Fitting an antibody to a PemK/MazF family toxin

A surface made mostly of loops poses a mixed chemical problem: exposed backbone, charged groups and nonpolar side chains lie side by side, and a binder must cover the greasy parts while compensating polar ones for the water they lose. Here an antibody Fv faced such a site on an archaeal PemK/MazF family toxin from a type II toxin-antitoxin system. Nothing was measured; all structures and outcomes came from computational prediction.

Target sequence: MGQVPVKQGDLLLVPFPFSDQSGRKVRPVIVVSNNSFNKTQDVIVVGVTSNLDGGDIIINPVDVEQGNLYDECCVKVSNILKLDKRLVIKRIGRIKAGLLREIITRIHKILC

Starting antibody: VH: QLQLQESGPGLVKPSETLTLTCTVSGGSGSITDFIWVWIRQPPGKGLEWIGHINPNGSTNYNPSLKSRVTVSVDTSKNQFSLKLNSVAATDTALYYCARFSYGRERHIEQIWGQGTLVTVSS VL: QSALTQPASVSGSPGQSITISCTGTSSDVGDFPFVSWYQQHPGKAPELMIYKVSRRPSGVSDRFSGSKSGNTASLTISGLQAEDEADYYCSSADYSSPPVFGGGTKLTVL

Computed backbone of the complex, before any changes:
């Protein structure tokens, strides 16, 4: 009973290695897997970074439905990862449904 | 142009509650589109973040002040407020309100008020 | 520990370059993703000079530059001018916590 439920659109802090080799830093991620999948031990996430270069989707404080995001960040939708829920350090918020739909649409474009 | 003006008492007695108001005039955009911040500076000393309110209404406070501080927005009055309970002499400072925008270079903007001095003394 | 350490003062002559350091410790949530630098002239509110480690707001001279290595951020002012004499503060935040400020550095132009 010590694990907080994780839902689609949640913004989490995790030890997330990015493809840019920034290393073992704690980074925000957004849960993109649906809530049926999220009942398992795992979630599928996309990375978030303070580096605004690269032209992916911008997330800022107005896009956060719950919780807190200090400043503008970039969603790196190609940084898709399956993550064991036990690695979640903290749930810091949830994004608005409109931004979540945009992210999922962008993932579809990558895969299809 | 957007202007921020802090107002409130200049003198507050120890153990009382300090209430400051930041009145927002001019400019464009909704007051809830921005991050609103209180920052203070004791005379002759450095800056200290007090707390802020996000567009979604959530707040973040300096942990050393969290038990005593509340910030709020009144959209009908275009006002951003600070409430600090149980003040002591160490709360004597120049208090600033500020509006912070998001971090894209062409959209980065921080607007600060001129500050209001609050002295805590018997 | 989350305290930010700056030198109390630095000085330089007109035309020189100077660097002000801001040193923190790592936290359990990461490094310094959001480092800012502020200039404050006497009697005035602080002005943002650098954000996100190295970015300049519109209107800030390119003589001001920021960098980071490990747990130390640096503000460099090249071509030092008399009006650069001021107090300088770093601040650092992570992705969800409010920023903390360094203690400030008084820059004297000789």
């Amino acid at each position: 009973m010590g694990q907080v439920p994780v839902k689609q659109g949640d913004l989490l802090l995790v030890p997330f290695p990015f493809s840019d080799q920034s290393g073992r830093k704690v980074r925000p991620v957004i849960v993109v897997s649906n809530n049926s999948f999220n009942k398992t031990q795992d979630v599928i996430v996309v990375g978030v970074t303070s580096n605004l270069d690269g032209g992916d989707i911008i997330i800022n404080p107005v896009d956060v439905e719950q919780g807190n995001l200090y400043d503008e960040c970039c969603v790196k939708v190609s940084n898709i990862l399956k993550l064991d829920k036990r690695l979640v350090i903290k749930r810091i918020g949830r994004i608005k449904a409109g931004l979540l739909r945009e992210i999922i649409t962008r993932i579809h474009k990558i895969l299809c | 142009q957007l202007q921020l003006q802090e107002s409130g008492p200049g003198l507050v007695k120890p153990s009382e509650t300090l209430t400051l108001t930041c009145t927002v005039s001019g400019g464009s955009g909704s007051i809830t589109d921005f991050i609103w911040v209180w920052i203070r500076q004791p005379p002759g000393k450095g800056l200290e973040w007090i707390g802020h309110i996000n567009p979604n209404g959530s707040t973040n406070y300096n942990p050393s002040l969290k038990s005593r501080v509340t910030v709020s927005v009144d959209t009908s009055k275009n006002q951003f407020s600070l409430k600090l309970n149980s003040v002591a002499a160490t709360d004597t400072a120049l208090y600033y309100c500020a509006r912070f925008s998001y971090g894209r270079e062409r959209h980065i903007e921080q607007i600060w008020g001129q500050g209001t001095l609050v002295t805590v003394s018997s | 520990q989350s305290a930010l350490t700056q030198p109390a003062s630095v000085s330089g002559s007109p035309g020189q370059s100077i660097t002000i350091s801001c040193t923190g410790t790592s936290s359990d949530v990461g490094d310094f993703p959001f480092v800012s630098w502020y200039q404050q002239h006497p009697g005035k509110a602080p002005e943002l000079m650098i954000y996100k480690v190295s970015r300049r707001p519109s209107g800030v001279s390119d003589r001001f530059s920021g960098s980071k290595s490990g747990n130390t951020a640096s503000l460099t002012i090249s071509g030092l001018q008399a009006e650069d004499e001021a107090d300088y503060y770093c601040s650092s935040a992570d992705y969800s916590s409010p920023p903390v400020f360094g203690g400030g550095t008084k820059l004297t132009v000789l």

The prefixes H: and L: mark the antibody's heavy and light chains, each numbered sequentially, while target residues carry no prefix. At the start, the heavy chain's CDR-H2 loop hydrogen-bonded to N68 and to the backbone of V64 and G67, while H:W49, L:F34, L:A93 and L:P99 gathered around Y70. Each mutant was made from the running best, initially this design.

Binding was evaluated for H:G103→P, which hurt it in the prediction. This CDR-H3 glycine had only grazed D71 and E72, and the mutant could not be placed reliably on the target. Proline restricts the backbone, so it may have excluded a loop shape that glycine allowed.

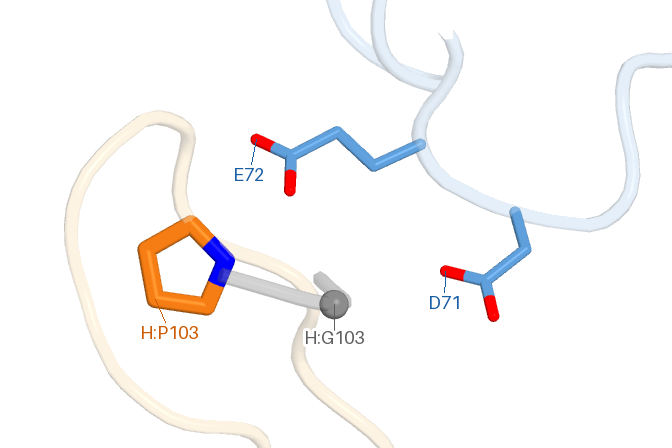
H:G103→P is overlaid on the earlier pose near D71 and E72, with the old side chain gray, the new one orange and target residues blue. Dashes in these pictures mark polar contacts in a single prediction; the description keeps to bonds found in a majority of the models.

For L:D94→E, predicted affinity stayed about level, and the edit was not kept. The CDR-L3 aspartate had brushed Y70, whereas the longer glutamate found no lasting partner. Elsewhere L:Y95 gained packing against L69 and H:H52 lost its hydrogen bond to N68, changes that may have offset each other.

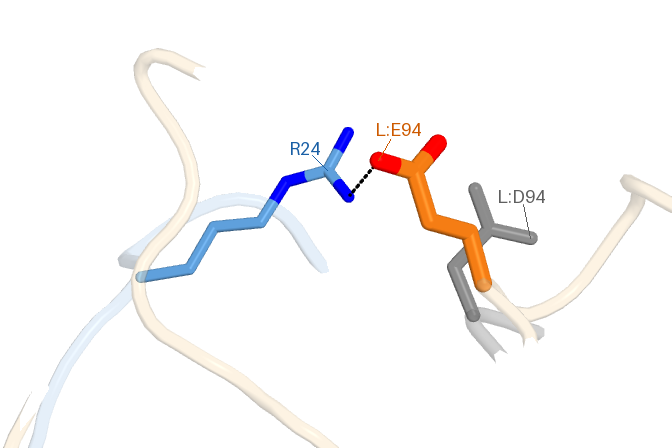
L:D94→E is shown with target R24.

The computed outcome of L:P33→R was a loss of binding. The CDR-L1 proline had made only glancing contact with S50, and the arginine mutant had no dependable pose. So slight a contact hardly explained the loss; the proline may instead have shaped the loop carrying L:F34.

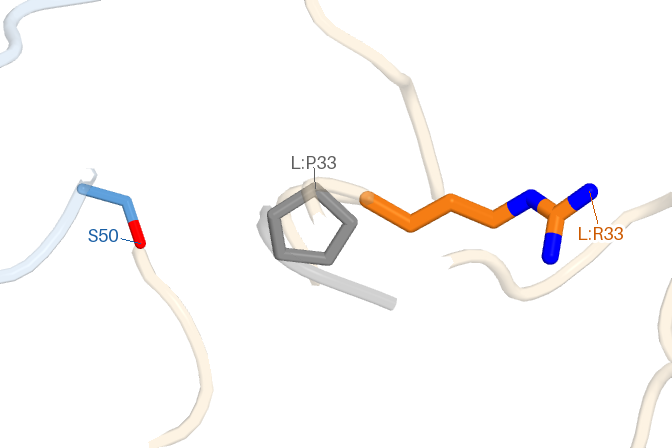
L:P33→R is shown with target S50.

Given L:S96→I, the antibody was expected to bind about as before, so serine stayed. This CDR-L3 residue had rested against I92 and hydrogen-bonded to N68 through its backbone. Isoleucine exchanged those contacts for packing against target L13, while L:Y95 picked up T49. The added nonpolar bulk apparently rearranged contacts without net benefit.

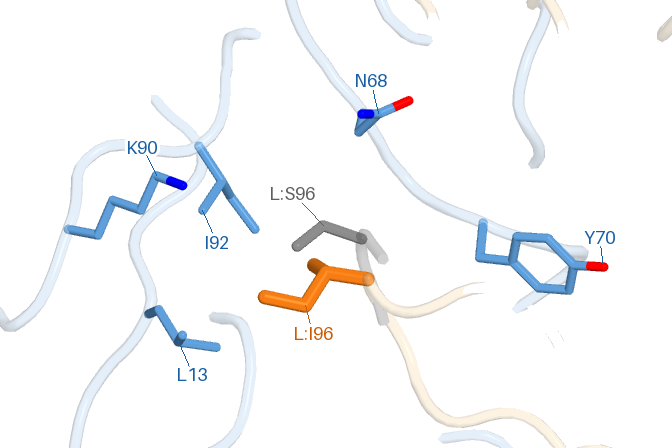
L:S96→I is shown with target L13, N68, Y70, K90 and I92.

With L:F34→L, modelled binding deteriorated sharply. The CDR-L1 phenylalanine had lain against S50, Y70, D71 and C73, and no trustworthy arrangement emerged with leucine. Although also hydrophobic, leucine is smaller and branched, and probably could not replace a flat ring spread across this patch.

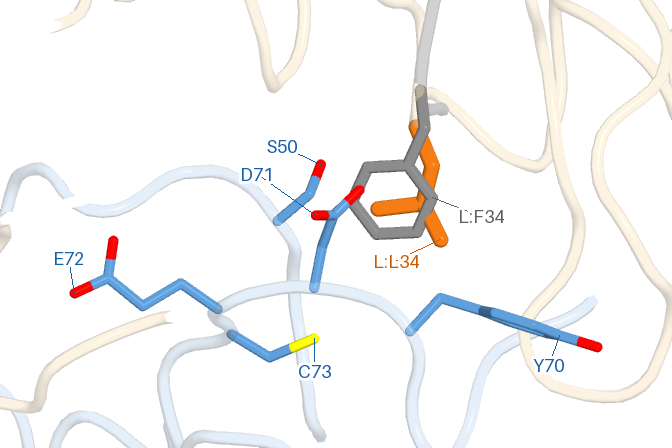
L:F34→L is shown with target S50, Y70, D71, E72 and C73.

The calculation for L:P33→M suggested poorer binding. Proline's light touch on S50 gave way to a complex too uncertain to interpret. Methionine is uncharged, so arginine's charge was unlikely to be the whole trouble at this position; both edits replaced a compact ring with a long, flexible chain.

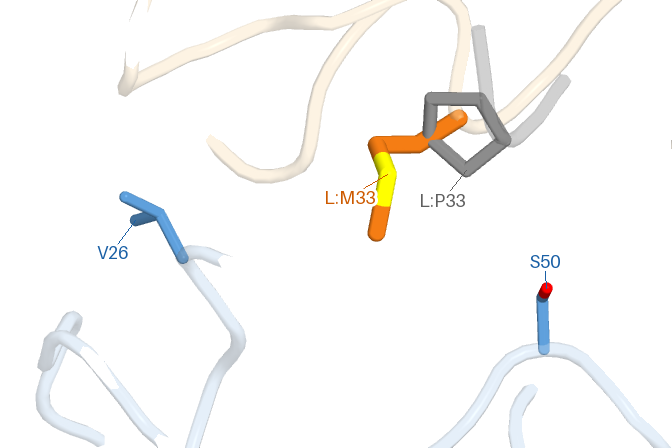
L:P33→M is shown with target V26 and S50.

When L:P99→Y was evaluated, it hurt predicted binding. This CDR-L3 proline had formed part of the cradle around Y70, and the mutant's placement was unresolved. A large aromatic side chain could have crowded the target's ring, or removing proline could have loosened the loop.

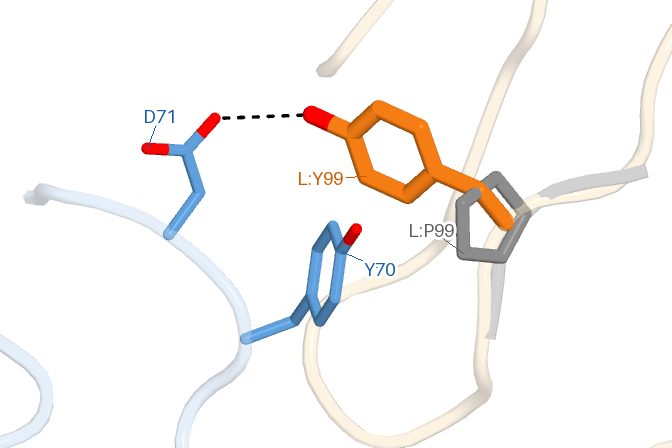
L:P99→Y is shown with target Y70 and D71.

For the mutant combining H:N56→Q and H:Y102→Q, computed affinity fell. In CDR-H2, H:N56 had hydrogen-bonded to the backbone of V64 and G67; in CDR-H3, H:Y102 had covered N60, P61 and V62. No reliable pose showed what replaced these contacts. Lengthening the amide may have spoiled its hydrogen-bond geometry, and removing the ring may have cost packing, but the effects could not be separated.

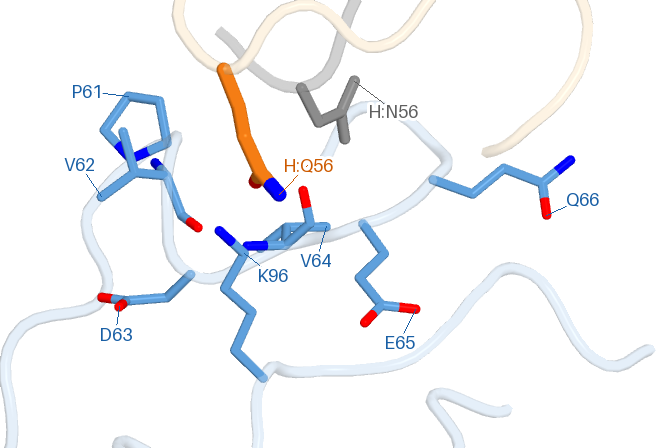
H:N56→Q is shown with the target stretch from P61 to Q66.

The predicted outcome of H:Y102→H with L:A93→P was a large loss of binding. The tyrosine had lain over N60, P61 and V62, and the CDR-L3 alanine against Y70, but the mutant could not be positioned with confidence. Histidine offers a smaller, more polar ring, and proline might have distorted the loop beside Y70. Either or both could have been responsible.

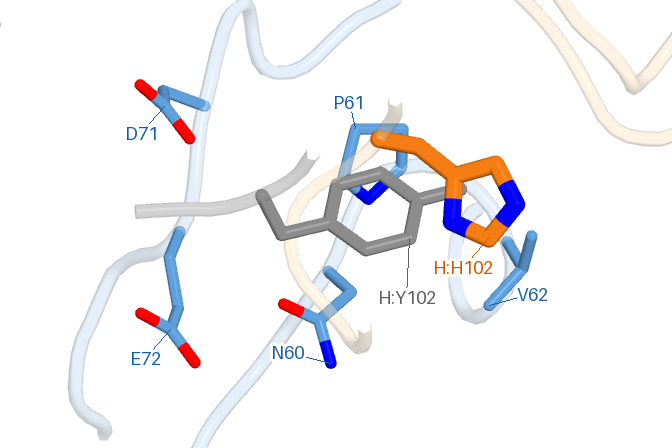
H:Y102→H is shown with target N60, P61, V62, D71 and E72.

Given L:P33→L, the antibody was expected to bind worse. The proline had just reached S50, and leucine yielded no convincing pose. With charged, flexible and branched nonpolar replacements all faring worse, proline's compactness or backbone constraint seemed the likeliest explanation. The starting design remained the running best.

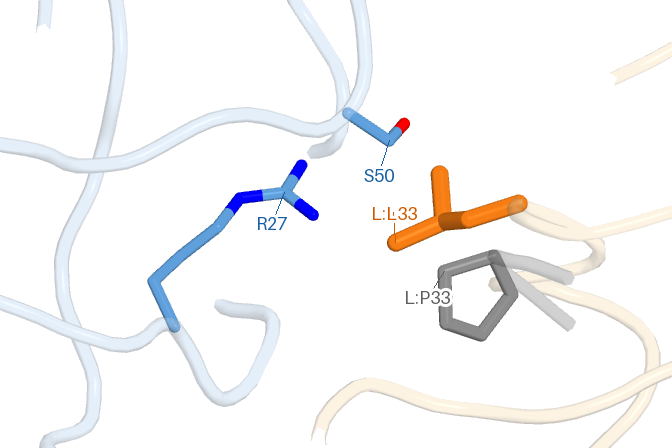
L:P33→L is shown with target R27 and S50.

With L:S96→D, predicted binding improved. Aspartate preserved serine's backbone hydrogen bond to N68 and its packing against I92, and added a salt bridge to K90. Nearby, L:P33 settled against S50 and L:Y95 against L69. Where isoleucine had merely traded contacts, the short acid kept them and complemented a positive charge, which plausibly explained the gain. This mutant became the running best.

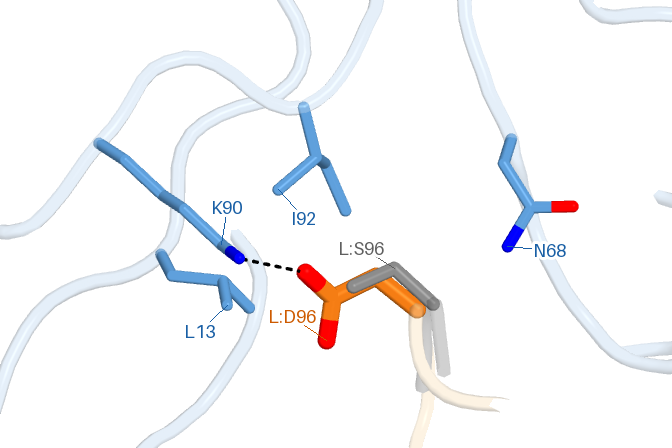
L:S96→D is shown with target L13, N68, K90 and I92.

Modelling L:P99→M suggested much poorer binding, and the edit was dropped. Proline had sat against Y70, whereas the methionine mutant's contacts could not be established. Since both a bulky aromatic and a pliable nonpolar chain had lost ground here, the position seemed to need proline's shape or rigidity more than hydrophobic surface alone.

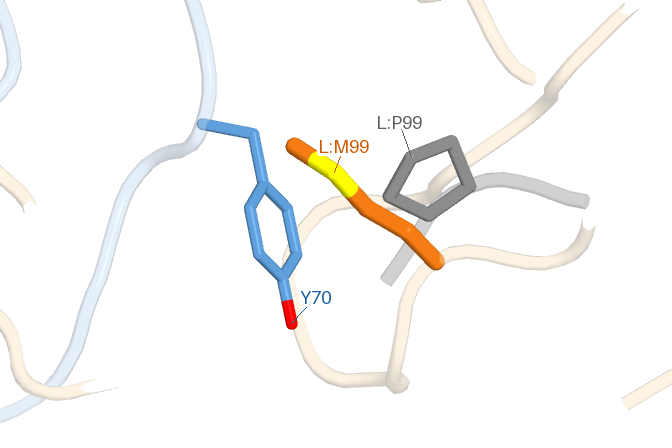
L:P99→M is shown with target Y70.

Binding was computed for H:R106→K, which neither helped nor hurt appreciably. Neither side chain made sustained contact with the target from this CDR-H3 position, and both are positively charged, consistent with the lack of effect. Arginine was retained.

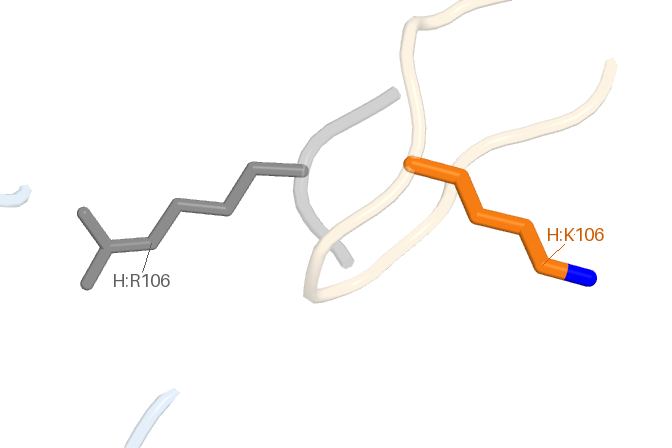
H:R106→K is shown with the old binder overlaid on the new pose and no target residue near enough to draw.

For H:Y102→F together with H:H107→P, predicted affinity rose, and both CDR-H3 edits were carried forward. In the running best, the tyrosine had contacted N60, P61 and D71; phenylalanine, lacking the hydroxyl, stayed against N60 and P61. Neither histidine nor proline at H:107 engaged the target steadily, so the contacts did not explain the gain. Phenylalanine preserved the six-membered ring that glutamine and histidine lacked, and proline may have stiffened the loop, but neither edit was tested alone.

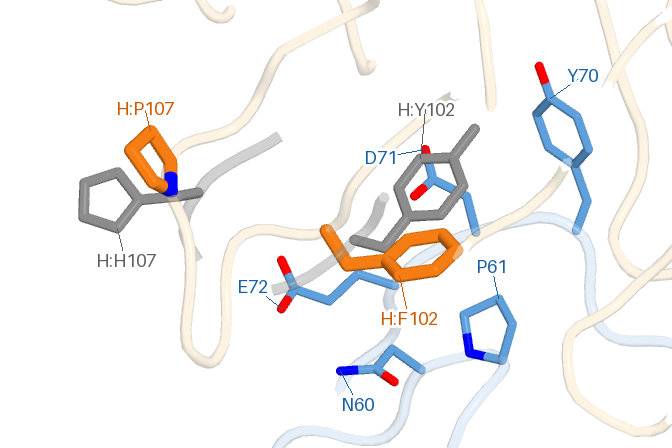
H:Y102→F and H:H107→P are shown with target N60, P61, Y70, D71 and E72.

The modelled outcome of H:I108→R was a gain in binding, and the edit was kept. This CDR-H3 isoleucine had scarcely reached E72, whereas arginine formed salt bridges with D71 and E72. Its long chain and positive tip probably suited these neighbouring acids better than a hydrocarbon did. The light chain's contacts also shifted: L:D94 gained a salt bridge to R24, L:D31 moved its packing from K25 to R24, and L:Y95 lost its packing on S50 and its hydrogen bond to that residue's backbone. The gain may therefore have reflected a wider adjustment too.

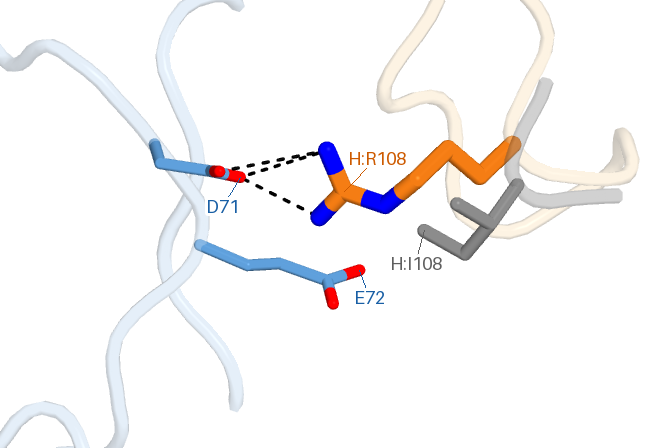
H:I108→R is shown with target D71 and E72.

The best design overall carried L:S96→D, H:Y102→F, H:H107→P and H:I108→R. It was predicted to bind far better than the start, although confidence in its modelled interface was only moderate.

Final antibody: VH: QLQLQESGPGLVKPSETLTLTCTVSGGSGSITDFIWVWIRQPPGKGLEWIGHINPNGSTNYNPSLKSRVTVSVDTSKNQFSLKLNSVAATDTALYYCARFSFGRERPREQIWGQGTLVTVSS VL: QSALTQPASVSGSPGQSITISCTGTSSDVGDFPFVSWYQQHPGKAPELMIYKVSRRPSGVSDRFSGSKSGNTASLTISGLQAEDEADYYCSSADYDSPPVFGGGTKLTVL

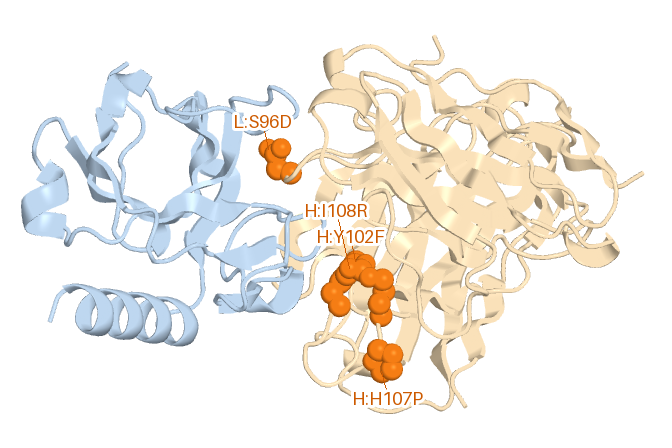
The whole final complex is shown with the target pale blue, the binder pale orange and side chains that differ from the start as orange spheres.

Against this target, the predictions favored a close fit around Y70, built from aromatic rings at L:F34 and H:W49 and compact residues at L:A93 and L:P99, with L:Y95 alongside. They favored keeping proline at L:33 despite its modest contact. Short polar side chains at H:N54, H:N56 and H:S58 supplied hydrogen bonds along the stretch from V64 to N68, though their individual importance was not isolated. Phenylalanine at H:102, over P61, and proline at H:107 were favored as a pair.

Around that core, the predictions favored charges within reach of an opposite partner: aspartate at L:96 for K90, and arginine at H:108 for D71 and E72. They argued against replacing L:P33 or L:P99, reducing L:F34 to leucine, or putting proline at H:103. They also disfavored glutamine at both H:56 and H:102, and histidine at H:102 combined with proline at L:93.